The target was a GAF domain-containing protein from Microbacteriaceae. Its binding site combined a largely hydrophobic helix face, a neighboring methionine-bearing strand and loops rich in aspartate.

Target sequence: MGMTHTIRPSDPRLSRDRVLATDADMHELIELLLERANQRQVWLFVFDDAQRVVGPLMPMDDFPESPDGLVETDDLGLVSVPHVFVDRAGMVCEVLGAASIALVWERRGSEKFTAEDRAWARALAHEATEHGPRLRAQFVLHDTGLRQLTPDDYA

The binder was a 125-residue nanobody, numbered sequentially along its chain.

Starting sequence: EVQLLESGGGLVQPGGSLRLSCAASGRNLSRFDWGWFRQAPGKGREFVATIRASGGRTYYGDSVKGRFTISRDNSKNTAYLQMNSLRAEDTAVYYCAAQPGGFFNPRDEETYIYWGQGTQVTVSS

Here is the predicted structure of the unmutated complex.
């Protein structure tokens, strides 16, 4: 992983064989892997049908502040950035044999959700429901840790 | 099954040129970014170049900027790396790779999900 975060592969809590059956399981693994925010990016985590993390950690750092804009694409036409993201997440799932995903929104700041956090989480949840892989959870990685965004937080 | 196959590697003198090709089979990669990475003996894998699926935007590693040019031909499901002004330090195994087109970091090998087996480039007098 060529990202800014350091991972200790000998920690048994980081085993690729670990079944992440609950949101708490995902929270623990993600926090151990990423720890705390050091830049603005989003992480795609993918899971197989036995709920084990598969493939590499996949960060993306070039996305707009607002999910509302449209982009022209060669394959999807004029669509929103969340739409493209979910489509590409689906392609990753297909390639890796994954069944579901989680998203981690990394940004500097406190544990309090911002309007941007909520807008992005809502947009991604909507697009995933419409045409994406199953979205198990979304999280914000902030200056001191990881906090889960639930549907109530962004509805 | 998707396979990426590199070709065009070989032995070349300093200052020379080579053109690498990477042909994909099993899936049309027009919606993918293509990347080239290299690994010299005893070193980690190094980012060389990426060309985006949309718009054709290109990215290069600092050590190859101005000397290497990445391109793609979607009709042949193929990417290319033109390597000019080759130096001894360009000696490496060169890997092509592909990632879904979009917002993934072009320089991060972890986001590339298809990989070739590599082709050797040796630059020596």
């Amino acid at each position: 992983m060529g990202m800014t975060h350091t991972i200790r592969p000998s920690d048994p809590r980081l085993s690729r064989d670990r079944v992440l059956a609950t949101d708490a399981d995902m929270h623990e693994l993600i926090e151990l892997l990423l720890e705390r925010a050091n830049q603005r990016q989003v992480w795609l985590f993918v899971f197989d049908d036995a709920q084990r993390v598969v493939g590499p950690l996949m960060p993306m750092d070039d996305f707009p502040e607002s999910p509302d804009g449209l982009v022209e694409t060669d394959d999807l036409g004029l669509v929103s950035v969340p739409h493209v993201f979910v489509d590409r997440a689906g392609m990753v799932c297909e390639v890796l044999g994954a069944a579901s995903i989680a998203l981690v929104w990394e940004r500097r700041g406190s544990e309090k959700f911002t309007a941007e956090d909520r807008a992005w989480a809502r947009a991604l949840a909507h697009e995933a429901t419409e045409h994406g892989p199953r979205l198990r959870a979304q999280f914000v990685l902030h200056d001191t840790g990881l906090r889960q965004l639930t549907p109530d937080d962004y509805a | 099954e998707v396979q990426l196959l590199e070709s065009g590697g070989g032995l070349v003198q300093p200052g020379g040129s080579l053109r690498l090709s990477c042909a994909a089979s099993g899936r049309n990669l027009s919606r993918f970014d293509w990347g080239w990475f290299r690994q010299a003996p005893g070193k980690g894998r190094e980012f060389v170049a990426t060309i985006r699926a949309s718009g054709g935007r290109t990215y290069y590693g600092d050590s190859v900027k101005g000397r290497f040019t990445i391109s793609r031909d979607n009709s042949k499901n193929t990417a290319y790396l033109q390597m000019n002004s080759l130096r001894a330090e360009d000696t490496a195994v060169y890997y092509c790779a592909a990632q879904p087109g979009g917002f993934f970091n072009p320089r991060d090998e972890e986001t590339y999900i298809y990989w070739g087996q590599g082709t050797q480039v040796t630059v020596s007098s």

All structures and binding outcomes described here were computational predictions, and none was measured experimentally. Each design was built on, and compared with, the best one so far, termed the template.

The first design carried I113K in CDR3, where Ile113 had rested against Val95 of the target helix. The predicted outcome was a large loss of binding. The variant could not be placed reliably on the target, so its contacts were unknown; a charge was probably unwelcome on this nonpolar surface.

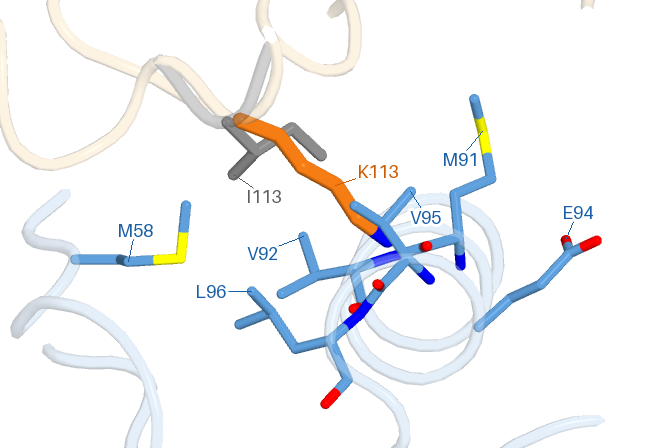
I113K overlaid on the template's pose near target Met58, Val92, Val95 and Leu96, with the old side chain gray, the new one orange and target residues blue. Dashes in these pictures mark polar contacts in a single prediction; the description keeps to bonds found in a majority of the models.

The change I113L replaced the same isoleucine beside target Val95. In the modelled complex, this variant bound more favorably and became the template. Leu113 kept that contact and also reached target Pro56, Met58 and Leu96. Branching farther from the backbone probably let leucine span the hydrophobic surface between helix and strand.

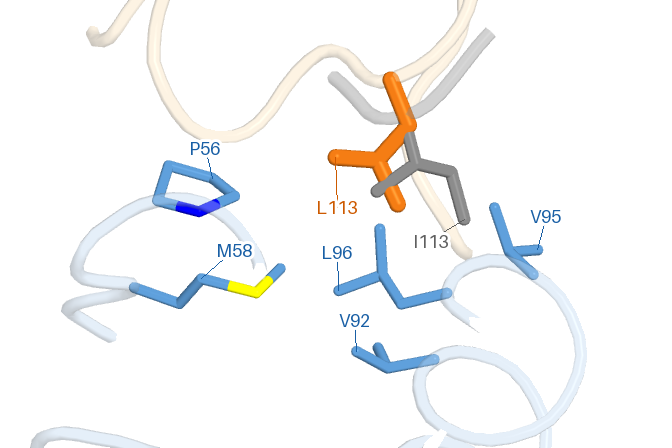
I113L with target Pro56, Met58, Val92, Val95 and Leu96.

In CDR3, F103D replaced a ring that lay against target Met60, Asp62, Phe63, Val81, Val84 and Phe85, at a position making backbone hydrogen bonds with Asp61 and Asp62. Bearing this change, the binder was predicted to bind less strongly, and the template stood. Asp103 only grazed target Asp61, and binder Arg52 and Asn105 lost polar links to that loop. A short carboxylate presumably suited neither the hydrophobic pocket nor its acidic rim.

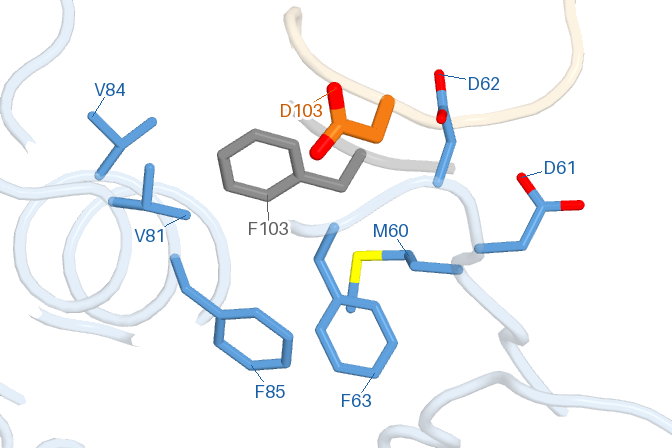
F103D with target Met60, Asp61, Asp62, Phe63, Val84 and Phe85.

F103Y added a hydroxyl to the same pocket-filling ring. Set against the template, the variant bound tighter in the model and was carried forward. Tyr103 retained the packing and the backbone bond to target Asp61, though Asp62 lost its backbone bond and its salt bridge with binder Arg52. Binder Ser54 and Pro100 gained contacts with target Asp74 and Met91, respectively. The aromatic fit seemed preserved, but no contact revealed a role for the hydroxyl.

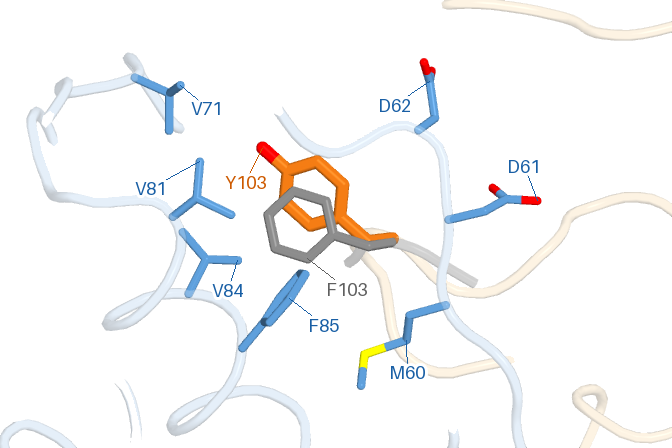
F103Y with target Met60, Asp61, Asp62, Val81, Val84 and Phe85.

The next design combined A53S in CDR2 with E110N in CDR3; Ala53 had brushed target Asp74, and Glu110 had leaned on target His5. The pair was classed as affinity-enhancing in the prediction, and both entered the template. Ser53 lightly touched target Asp74 and Arg88, while Asn110 took over target Pro56 from binder Leu113. Removing a negative charge near an acidic target may have helped, but neither change was tested alone.

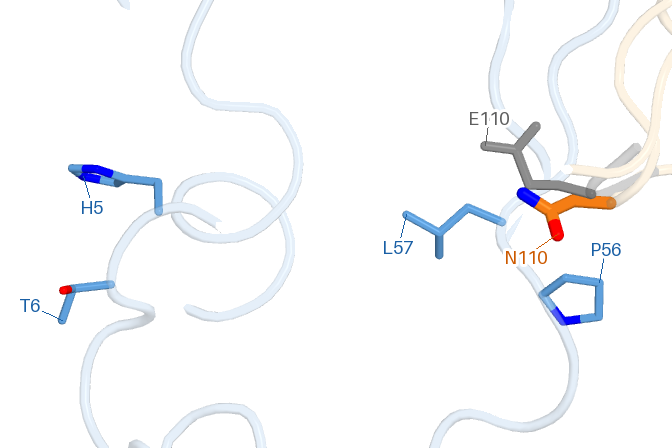
E110N with target His5, Thr6, Pro56 and Leu57.

S54R and Y103L were made together. Ser54 in CDR2 had hydrogen-bonded to the backbone of target Asp74, and Tyr103 had filled the pocket around target Phe63. With both in the sequence, predicted affinity was much lower, and they were dropped. Arg54 merely skimmed target residues 71 to 74. Leu103 kept target Met60, Val84 and Phe85 but lost Asp62, Phe63, Val81 and the Asp61 backbone bond. Poorer pocket filling and the missing hydrogen bonds could each have contributed.

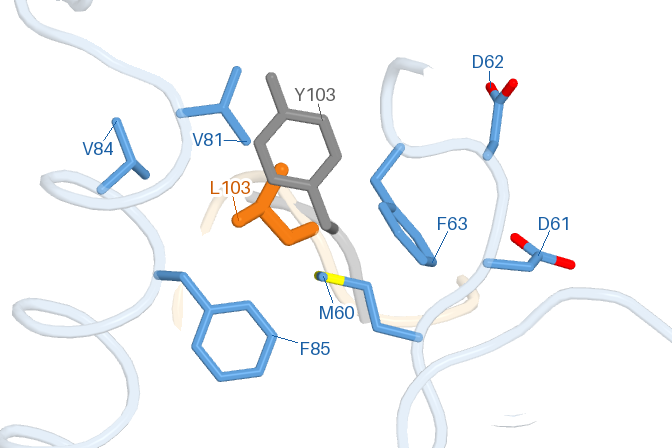
Y103L with target Met60, Asp61, Phe63, Val81, Val84 and Phe85.

S54T altered the same hydrogen-bonding serine, while Y114M replaced a CDR3 ring lying on target Val95. The computed outcome was a large loss of binding, leaving the template as it was. Thr54 and Met114 made only glancing contact with target Asp74 and Val95, respectively. Although threonine preserved a hydroxyl and methionine was hydrophobic, neither apparently reproduced the earlier geometry; their separate costs were unknown.

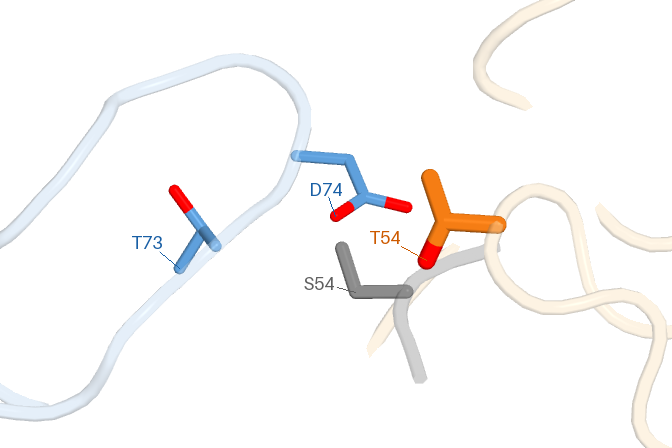
S54T with target Thr73 and Asp74.

G101T added a side chain to a CDR3 glycine whose backbone hydrogen-bonded to target Arg88. In the modelled complex, the variant bound about as favorably as the template and was not adopted. The bond survived, and binder Pro100 and Leu113 gained packing, but binder Ser54 lost its bond to target Asp74. These shifts may have cancelled out.

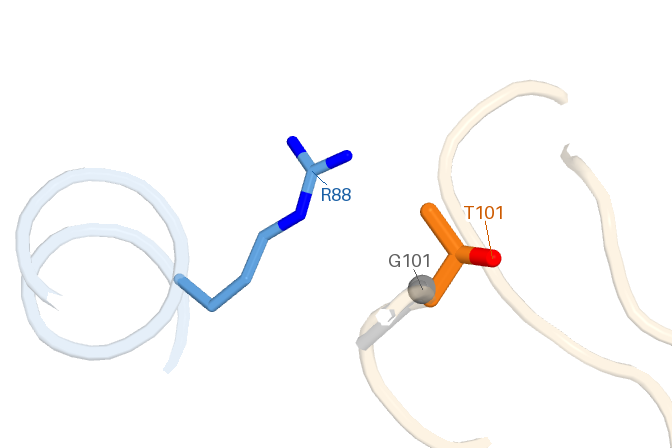
G101T with target Arg88.

F104I and D108M both fell in CDR3, where Phe104 had nestled among target Leu44, Met58, Met60 and Val92, and Asp108 had touched target Pro59. With these changes, the binder was expected to bind less strongly, and neither was kept. Ile104 retained only target Met60, whereas Met108 still met Pro59. Loss of the ring bridging strand and helix was a plausible cause, although this design did not isolate it.

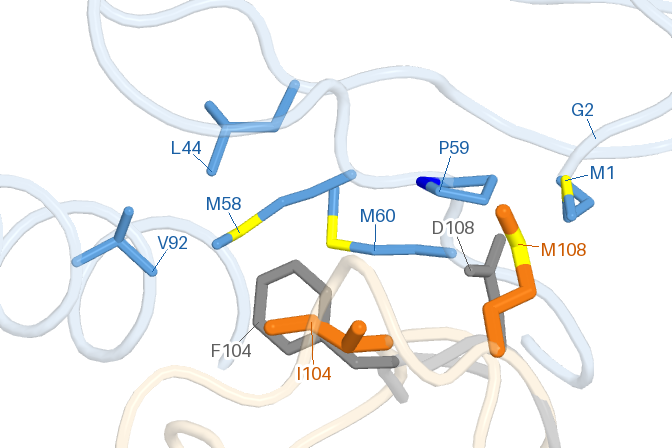
F104I and D108M with target Leu44, Met58, Pro59, Met60 and Val92.

F104E alone replaced that ring between the target's strand and helix. Relative to the template, the variant was predicted to bind far more weakly and was discarded. Glu104, like isoleucine, contacted only target Met60. Both results suggested that this patch favored a broad aromatic surface, and glutamate probably paid an added price for bringing charge among nonpolar residues.

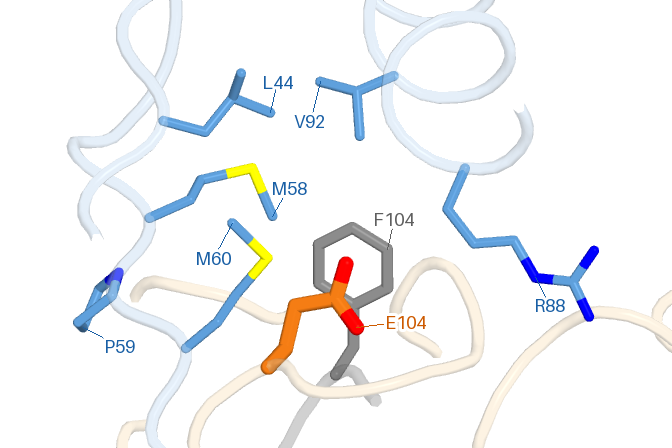
F104E with target Leu44, Met58, Met60, Arg88 and Val92.

F32Y was paired with S54I. Phe32 in CDR1 had rested on target Met91, and Ser54 had bonded to the target's Asp74 backbone. The design was classed as roughly neutral for predicted affinity, and the template was retained. Tyr32 kept its contact, Ile54 lay against target Thr73 and Val84, and binder Arg31 lost its salt bridge to target Asp75. New packing may have offset the lost polar interactions, suggesting that the serine's bond was replaceable.

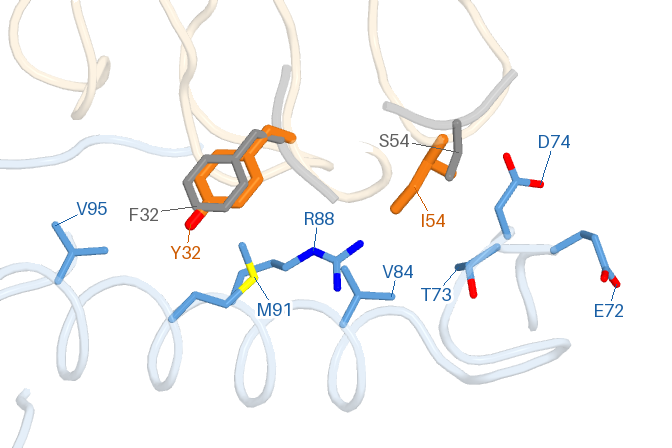
S54I and F32Y with target Thr73, Asp74, Val84 and Met91.

P100M and Y103F came next. Pro100 in CDR3 had sat loosely by target Arg88, Met91 and Val92, while Tyr103 occupied its pocket. Once both were introduced, computed affinity fell sharply, and they were set aside. Met100 packed against all three neighbors, but Phe103 lost target Met60 and Phe85, and binder Ser54 and Leu113 lost links to target Asp74 and Met58, respectively. The contacts did not readily explain so large a drop. Phenylalanine had already fared less well than tyrosine, and removing proline may also have loosened the loop.

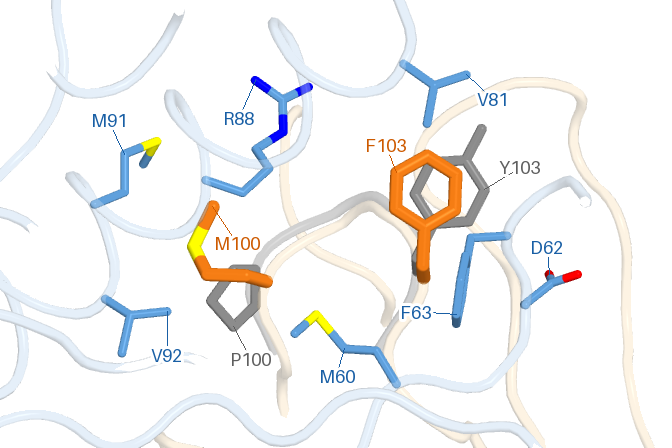
Y103F and P100M with target Met60, Phe63, Arg88, Met91 and Val92.

Y59N shortened a CDR2 residue in marginal contact with target Asp62. The predicted outcome was a loss of binding, so tyrosine stayed. Asn59 had no consistent target partner, and binder Asn105 and Thr111 lost interactions with target Pro59, although other contacts appeared. The effect was probably indirect, perhaps through the ring's support of nearby binder loops.

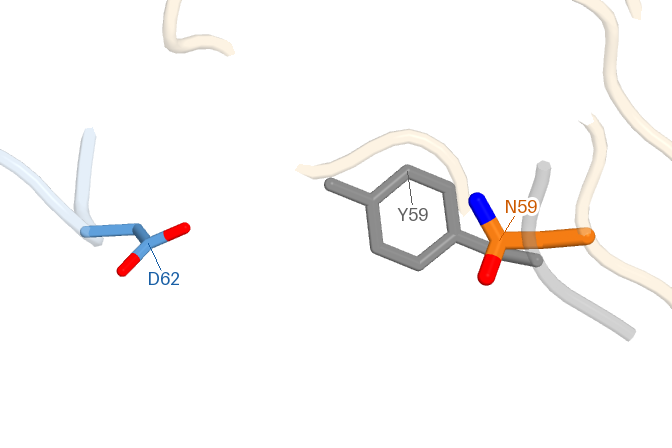
Y59N with target Asp62.

S53K lengthened the CDR2 serine that had lightly touched target Asp74 and Arg88. In the modelled complex, the variant bound more favorably and became the template. Lys53 lay along target Asp74 and Asp75, and binder Arg52 gained a salt bridge to Asp74. Binder Arg27 and Phe32 also gained packing on the target helix. A long, positive side chain plausibly suited the acidic loop enough to outweigh repulsion from target Arg88 and a few lost contacts.

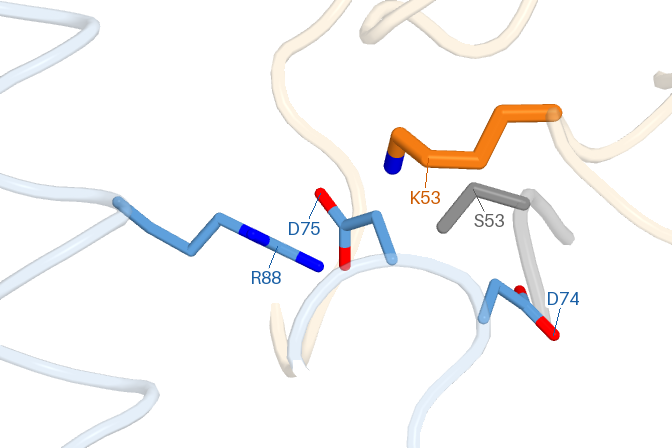
S53K with target Asp74, Asp75 and Arg88.

G102N and Y103I changed adjacent CDR3 residues: a glycine just within reach of target Val84 and Arg88, and the tyrosine in the pocket. Bearing both, the binder was predicted to bind much less strongly, and the template stood. Asn102 hydrogen-bonded to target Arg88. Ile103 touched target Met60, Phe85 and Arg88 but gave up the rest of the pocket and the Asp61 backbone bond. The missing ring, the loss of glycine's backbone freedom, or both could have been responsible.

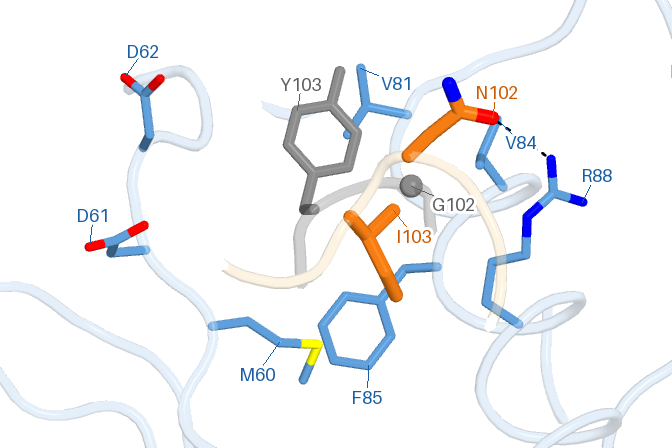
Y103I and G102N with target Met60, Asp61, Val84, Phe85 and Arg88.

R31Y replaced a CDR1 arginine that formed salt bridges with target Asp75 and Asp87, lay on Met91 and sat near the like-charged Arg88. Compared with the template, the variant bound more weakly in the model and was not kept. Tyr31 packed against target Asp75, Arg88 and Met91, but both salt bridges were gone, as was that between binder Arg52 and target Asp74. Charge pairing apparently mattered more here than extra packing or relief of repulsion.

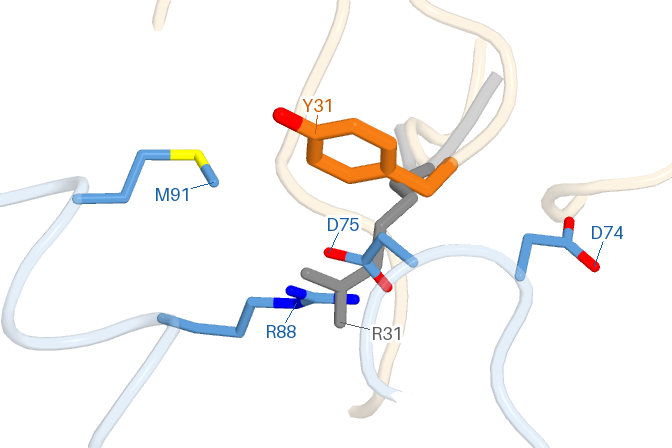
R31Y with target Asp74, Asp75, Arg88 and Met91, the template overlaid on the variant's pose.

The best design overall was the one produced by S53K. It differed from the start by A53K, F103Y, E110N and I113L, and was predicted to bind far better, with a confidently modelled interface.

Final sequence: EVQLLESGGGLVQPGGSLRLSCAASGRNLSRFDWGWFRQAPGKGREFVATIRKSGGRTYYGDSVKGRFTISRDNSKNTAYLQMNSLRAEDTAVYYCAAQPGGYFNPRDENTYLYWGQGTQVTVSS

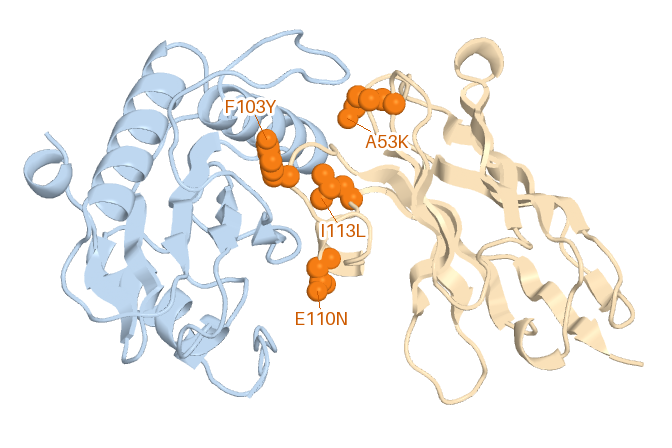
The final complex, with the target pale blue, the binder pale orange and side chains differing from the start as orange spheres.

Overall, the predictions favored a hydrophobic CDR3 core flanked by positive charge. The core called for an aromatic ring at binder position 103, preferably tyrosine, in the pocket lined by target Met60, Phe63, Val81, Val84 and Phe85. It also drew on phenylalanine at 104 and leucine at 113, each spanning the target's strand and helix, while binder Phe32 and Tyr114 covered the helix near target Met91 and Val95. Around the core, binder Arg31, Arg52 and Lys53 faced the acidic patch of target Asp74, Asp75 and Asp87, and binder Arg27 paired with target Glu94, although Arg27 and Arg52 were never varied.

The predictions disfavored the charges tried at binder positions 103, 104 and 113, and the replacements of Arg31 and Tyr59. Aliphatic substitutes for the rings at 103 and 104, and changes to Pro100, Gly102 or Tyr114, also appeared best avoided, though that evidence came only from paired changes.